Researcher: The binder covers two patches on a MarR family winged helix-turn-helix regulator from an unclassified Campylobacter: one face of a helix near the N-terminus, and a neighbouring surface of loops and helices.

Target sequence: MKKERKSIFLSAQLVREANDYIINEFKRLEILGISPSHGDIFHYLFGGKILSPAQIATKINRTKATVTTLLDRLEMDGYLVREKDKNDARSVNVKLTPKGESLKPKFDEISKNLNKILAKNFSEFELDALDTLLSRAIKNFNKKIN

Starting 64-residue minibinder: MSEEMREFKEENYEEMISIKAKIQKIKEETGGEDRESKWQIVNLEDRYDFVKRLYDIMSFLENN

Predicted complex (target, then binder):
């Protein structure tokens, strides 16, 4: 008898739980109004990195219109600045302010706490097995190798 | 499809409906074109897309 597997459903449920947790952590840490996927802007800029709005749109897989709205809000809140490129006046350079850079410890705390919640009531062996089995399942969807 | 799987699918669907209602309310109250409204709508649309992807997967599994 072929057993119906819950793994896709359980994975979808887990991703929703993680997403909700990160949203609540942003609220708790007063990182207001961004989604977890939009928080990737900071990951690409942390450490004094400079990107154009077009490069940001590509990296976070969002439209230029969406990125403009995100950058408008983050600049208004003092987390980043936009400057004209000295070598191309039609180009804009985006970088974090010191206030924006100061979010790095908060992002690190959220990541640490998410892993801690996931690991509750698991052994290290079980966590390693979970990673291995999920990785194997994901590789089954890789059409270009096969 | 188990009761648990059906309940999860419905949870995502109900949130999709709720988000659409929130966006419509913003457009009715402010026109939706000011900076704060645009910011709110962008965040709501991102959440909508997220829960819709979960709903679509569960709906496919239910029907196939």
């Amino acid at each position: 008898m072929k057993k119906e597997r819950k793994s896709i459903f359980l994975s979808a449920q887990l991703v929703r739980e993680a997403n909700d947790y990160i949203i609540n952590e942003f609220k708790r840490l007063e990182i207001l109004g961004i989604s977890p996927s939009h928080g990737d802007i900071f990951h690409y800029l942390f450490g004094g990195k400079i990107l154009s709005p077009a490069q940001i749109a590509t990296k976070i897989n969002r439209t230029k219109a969406t990125v403009t709205t995100l950058l408008d809000r983050l600049e208004m809140d003092g987390y980043l600045v936009r400057e004209k490129d000295k070598n191309d006046a039609r180009s804009v350079n985006v970088k974090l302010t010191p206030k924006g850079e100061s979010l790095k410890p908060k992002f690190d705390e959220i990541s640490k706490n998410l892993n801690k919640i996931l690991a509750k009531n698991f052994s290290e062996f079980e966590l390693d097995a979970l990673d291995t089995l999920l990785s194997r399942a994901i590789k089954n969807f890789n059409k270009k190798i096969n | 499809m188990s009761e648990e799987m059906r309940e999860f699918k419905e949870e995502n669907y109900e949130e999709m409906i709720s988000i659409k209602a929130k966006i419509q309310k913003i457009k009715e109250e402010t026109g939706g074109e000011d900076r704060e409204s645009k910011w709110q709508i962008v965040n709501l649309e991102d959440r909508y897309d997220f829960v819709k992807r979960l709903y679509d997967i569960m709906s496919f599994l239910e029907n196939n």

Modeller: The structures and binding effects are all computed predictions, and only experiments could confirm them.

Researcher: What does F8Y+E15L+V42I do to the binder? F8 lies against target F9, A12, Q13 and R16, E15 pairs with target R16, and V42 touches target T69.

Modeller: This design is far inferior to the start by the score. It has no reliable bound model, and no single swap can be blamed.

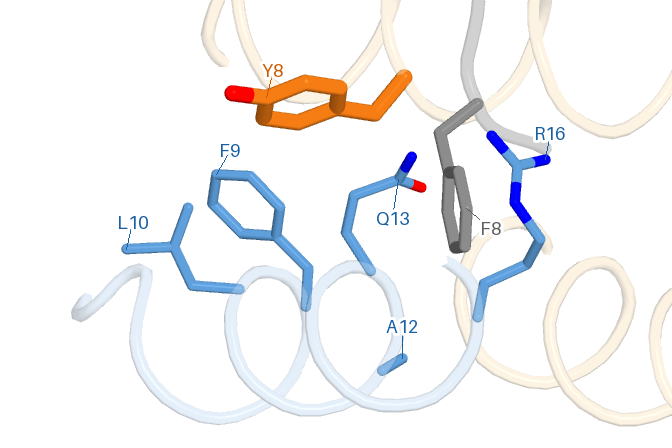
F8Y near target F9, A12, Q13 and R16, with the old side chain gray, the new orange and target residues blue. Dashes in these pictures mark polar contacts in a single prediction; the text counts only contacts that most of the models share.

Researcher: And M5W? Binder M5 rests on target F9.

Modeller: It underperforms the start in silico. The tryptophan still meets target F9, so the contacts don't explain the loss.

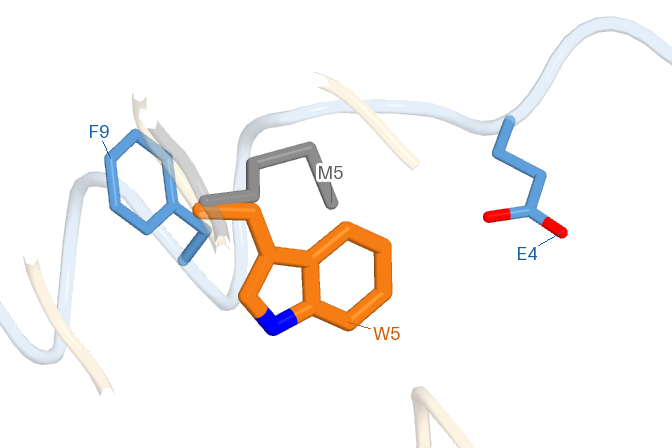
M5W beside target E4 and F9.

Researcher: What about R35H+R47K? Binder R35 touches target M76, while R47 sits near target R16, hydrogen-bonds to N19 and pairs with D20.

Modeller: The pair is predicted to be strongly deleterious, with no dependable placement. Lysine keeps the charge but may lack arginine's hydrogen-bonding reach, though R35H could equally be responsible.

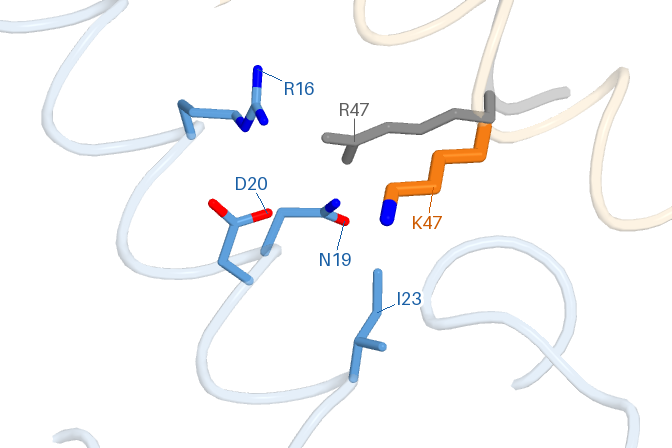
R47K near target R16, N19 and D20.

Researcher: And R47E+L54F+I57V? Besides those R47 contacts, binder L54 meets target A12 and R16, and I57 grazes target I8.

Modeller: This is expected to be a weaker binder than the start. Its position is uncertain, but glutamate might repel target D20.

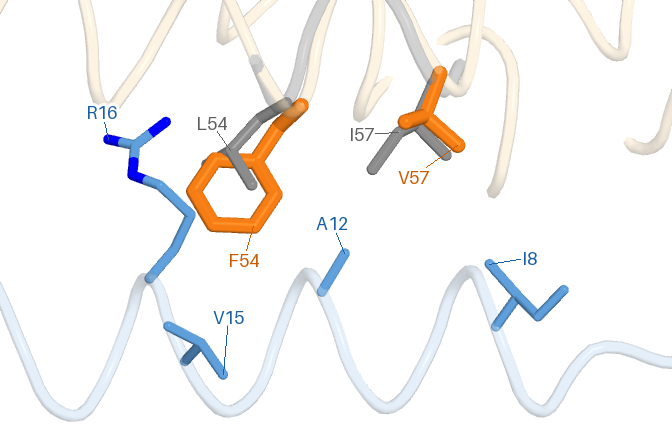
L54F+I57V near target I8, A12, V15 and R16.

Researcher: How does F8V+E11S fare? Binder F8 covers the target's first helix, and E11 forms a salt bridge with target R16.

Modeller: It underperforms heavily in silico, without a trustworthy bound arrangement. Shortening both side chains plausibly costs packing and charge pairing.

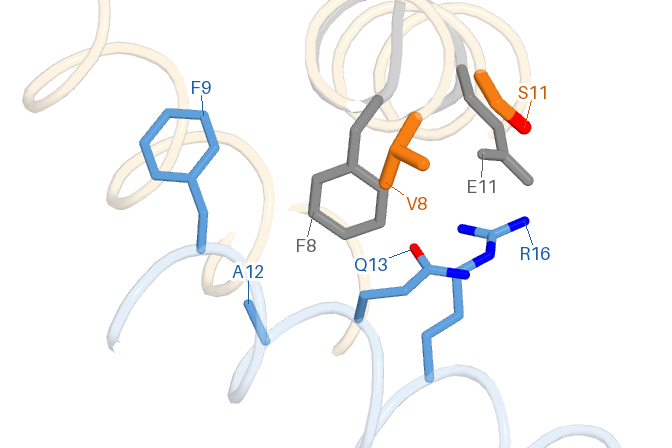
F8V+E11S near target F9, A12, Q13 and R16.

Researcher: And N12L+W39F+N43D? Binder N12 hydrogen-bonds to target R16, W39 contacts target G33, L70 and R73, and N43 bonds to the target's G33 backbone.

Modeller: By the score, it is inferior to the start. Binder L12 touches target R16, F39 meets target R73 and M76, and D43 pairs with target R73. Losing the hold on the G33 loop may contribute.

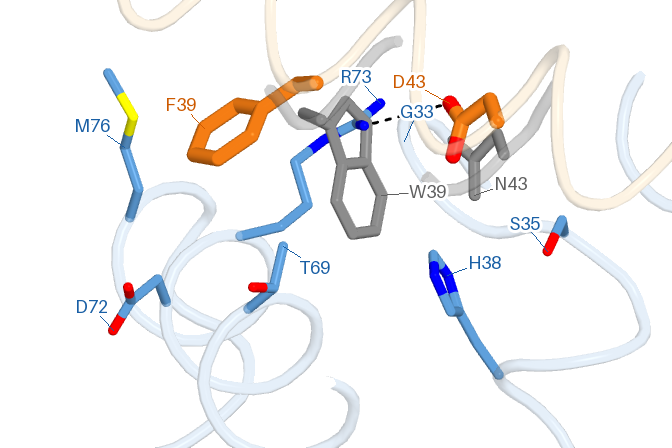
W39F+N43D near target G33, R73 and M76.

Researcher: What about F8L+R35M+M58Y? Binder F8 spans target F9, A12, Q13 and R16, R35 touches target M76, and M58 touches target F9.

Modeller: It outperforms the start in silico and becomes the current lead. Binder L8 keeps only target F9 and Q13, while Y58 adds target A12 and a hydrogen bond to Q13's backbone. Binder M35 lies across target D72, R73 and M76. Removing a positive charge beside R73 may help, but the swaps aren't separated.

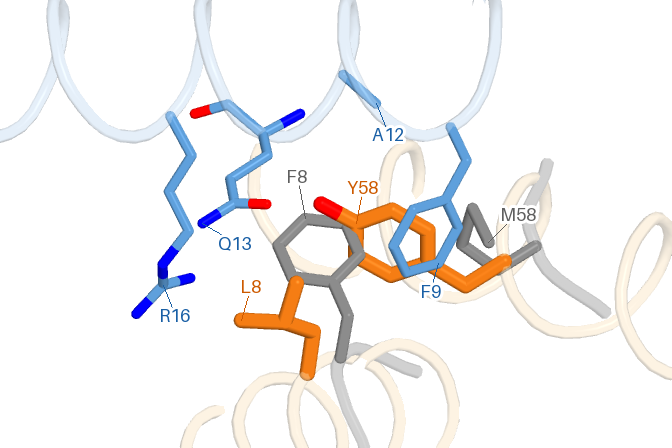
F8L+M58Y near target F9, A12, Q13 and R16.

Researcher: On that lead, what does E36M+K38L+F50E do? Binder E36 pairs with target R73, K38 brushes target T69, and F50 covers target V15, R16 and N19.

Modeller: Much weaker binding is expected, and no clear complex emerges. Removing a salt bridge and putting charge against target V15 could both hurt.

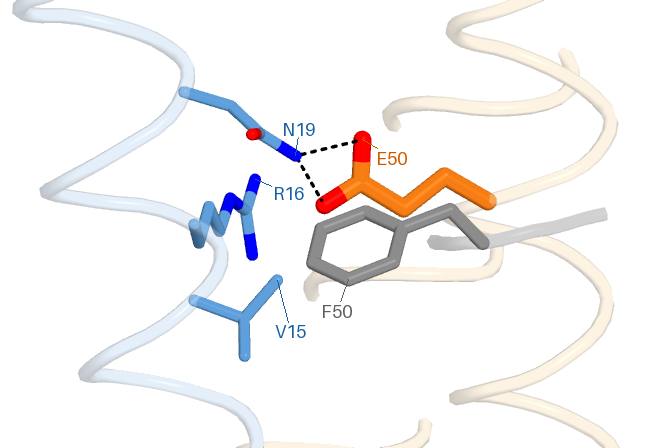
F50E near target V15, R16 and N19.

Researcher: And E15Y+V42Q? Binder E15 pairs with target R16, and V42 sits against target T66 and T69.

Modeller: It is far inferior by the score and cannot be placed reliably. Tyrosine gives up the charge pairing, and glutamine may fit poorly where compact valine sat.

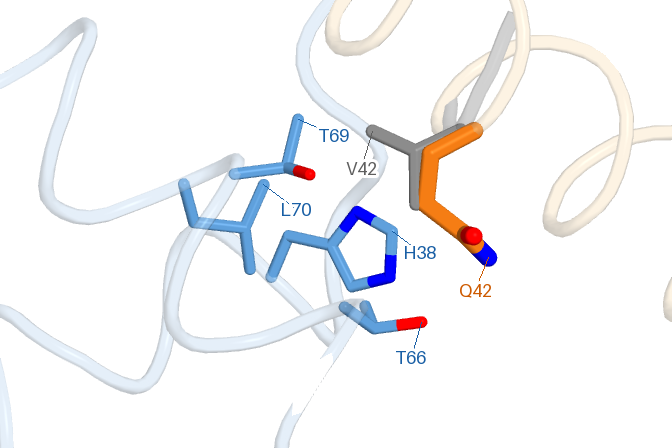
V42Q, laid onto the earlier design's pose, near target H38, T66 and T69.

Researcher: What about W39F alone? Binder W39 now hydrogen-bonds to the target's L32 backbone and touches its I34, L70, R73 and L74.

Modeller: The swap is predicted to be about neutral, and the lead keeps tryptophan. Phenylalanine contacts target G33, I34, L70 and R73, suggesting that aromatic packing matters more than the hydrogen bond.

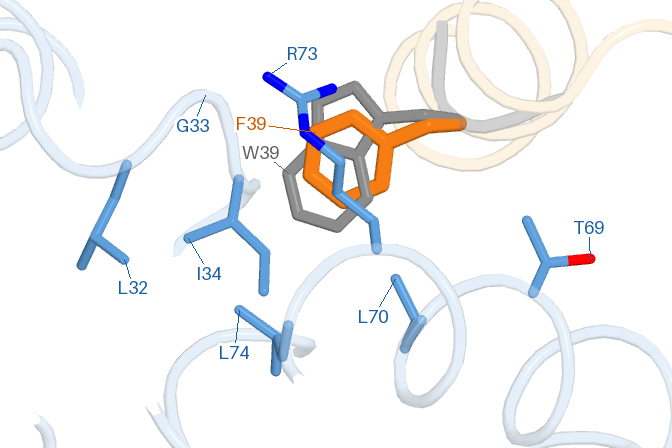
W39F near target L32, I34, L70 and R73.

Researcher: And the reversal L8F? Binder L8 touches target F9 and Q13.

Modeller: It is superior by the score and becomes the current lead. The ring regains target A12 and R16, and binder E11 pairs with R16 again, although binder Y58 loses its added contacts. Phenylalanine probably covers this helix better, so the earlier gain likely came despite F8L.

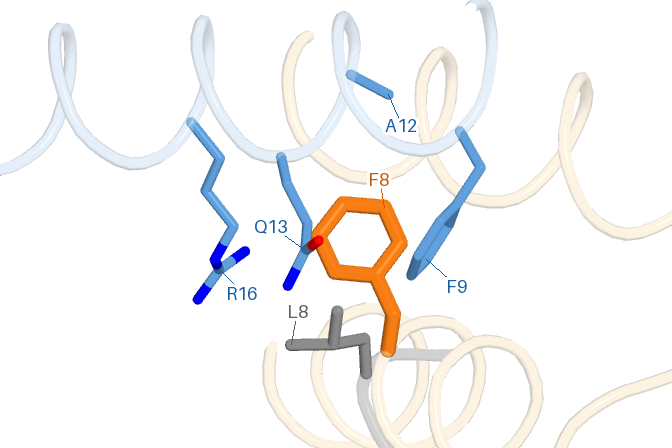
L8F near target F9, A12, Q13 and R16.

Researcher: What does N43E+D46Q+F50D do? Binder N43 touches target G33 and I34 and hydrogen-bonds to H38 and the S35 backbone. Binder D46 engages target S35, H38 and R62, and F50 covers target V15, R16 and N19.

Modeller: The combination is predicted to be strongly deleterious, with no dependable bound structure. Losing the salt bridge to target R62 may matter, as may again trading the ring at binder position 50 for an acid.

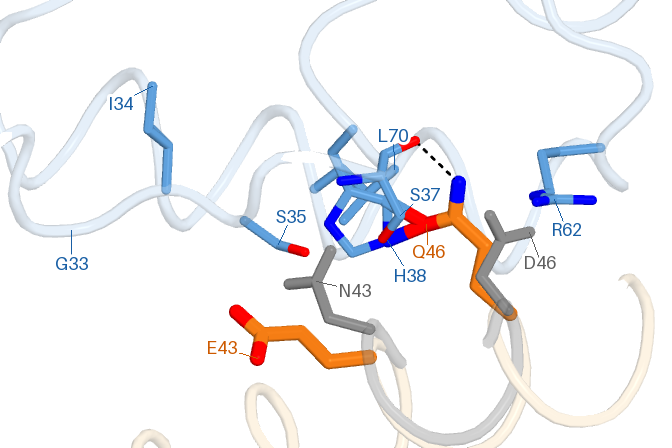
N43E+D46Q near target G33, S35, H38 and R62.

Researcher: How does M5E+Y58M compare? Binder M5 touches target K6 and F9, and Y58 touches target F9.

Modeller: It is expected to be a stronger binder than the current lead, and both swaps carry forward. Each new residue contacts target F9, which doesn't explain the gain. Glutamate might suit the nearby target K6, but no salt bridge appears.

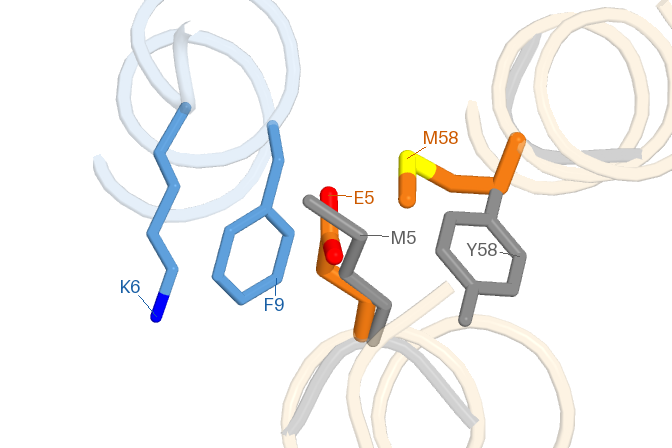
M5E+Y58M near target K6 and F9.

Researcher: And N43R? Binder N43 still rests on target G33 and I34, bonding to H38 and the S35 backbone.

Modeller: It underperforms the current lead by a wide margin in silico. Arginine only grazes target H38, while binder M35 loses target D72 and R73, and W39 loses target I34. The side chain is probably too long for this site.

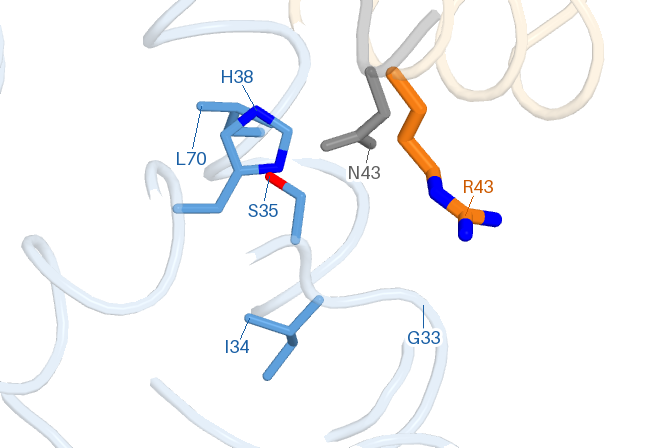
N43R near target G33, I34, S35 and H38.

Researcher: What about N43F, replacing that same loop-binding asparagine?

Modeller: By the score, it is far inferior. The ring lies against target G33, I34 and S35 but makes neither hydrogen bond, and binder M35 and W39 again lose contacts. Packing apparently cannot replace asparagine's polar fit.

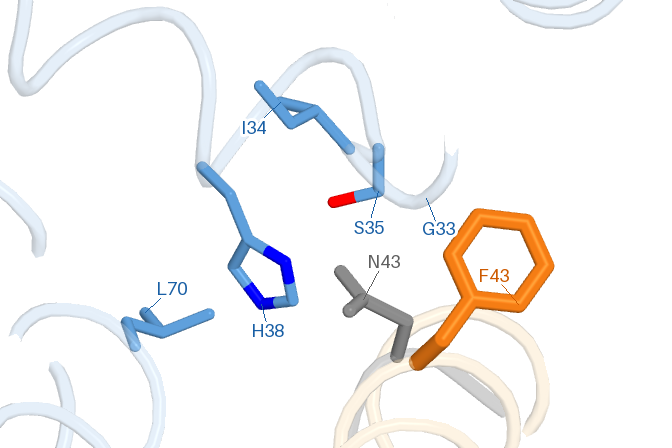
N43F near target G33, I34, S35 and H38.

Researcher: How does W39F fare on this lead? Binder W39 bonds to the target's L32 backbone and meets its I34, L70, R73 and L74.

Modeller: Again it is predicted to be roughly neutral, and tryptophan stays. Phenylalanine keeps target I34, L70 and R73 and adds G33, so either ring seems adequate.

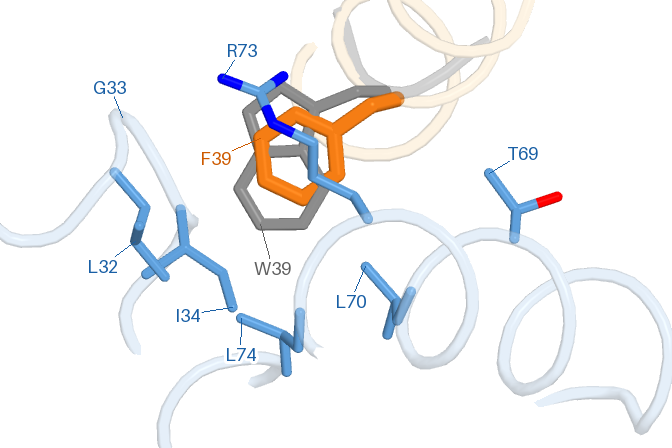
W39F near target G33, I34, L70 and R73.

Researcher: And N12L+V42A? Binder N12 hydrogen-bonds to target R16, and V42 nestles against target H38, T66 and T69.

Modeller: This is expected to be a much weaker binder, and its placement is uncertain. Leucine's side chain cannot hydrogen-bond and alanine may leave a gap, so either could contribute.

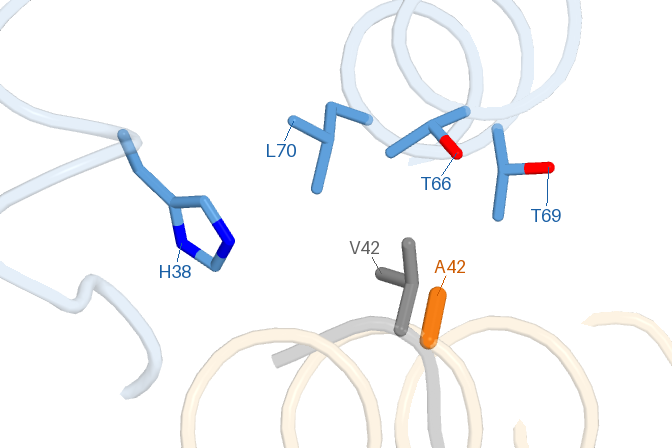
V42A near target H38, T66, T69 and L70.

Researcher: Which design is best overall?

Modeller: The current lead, which differs from the start by M5E+R35M. It is far superior to the start by the score, with a confidently predicted interface.

Final sequence: MSEEEREFKEENYEEMISIKAKIQKIKEETGGEDMESKWQIVNLEDRYDFVKRLYDIMSFLENN

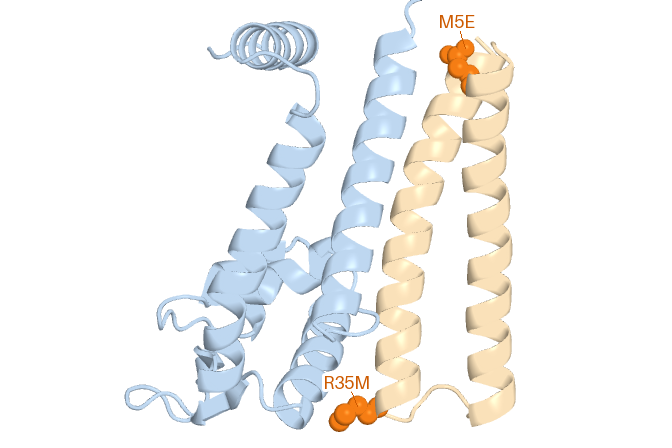
The final complex, target pale blue and binder pale orange, with the changed side chains E5 and M35 as orange spheres.

Researcher: What does this target want from a binder?

Modeller: Along the target's first helix, the predictions favor hydrophobic cover from binder F8, F50, L54 and M58, with phenylalanine preferred over leucine at position 8. They also favor polar partners: binder E11, N12 and E15 around target R16, and binder R47 for target N19 and D20.

On the other patch, they favor binder M35 across target D72, R73 and M76, tryptophan or phenylalanine at position 39, and compact valine at 42. Binder N43 supplies hydrogen bonds to the target's loop and H38, while binder E36 and D46 pair with target R73 and R62, respectively.

The clearest things to avoid are arginine or phenylalanine at binder position 43 and tryptophan at 5. The predictions also disfavor acids at 50 and replacing V42 or the salt-bridging residues, though that evidence comes only from combined swaps.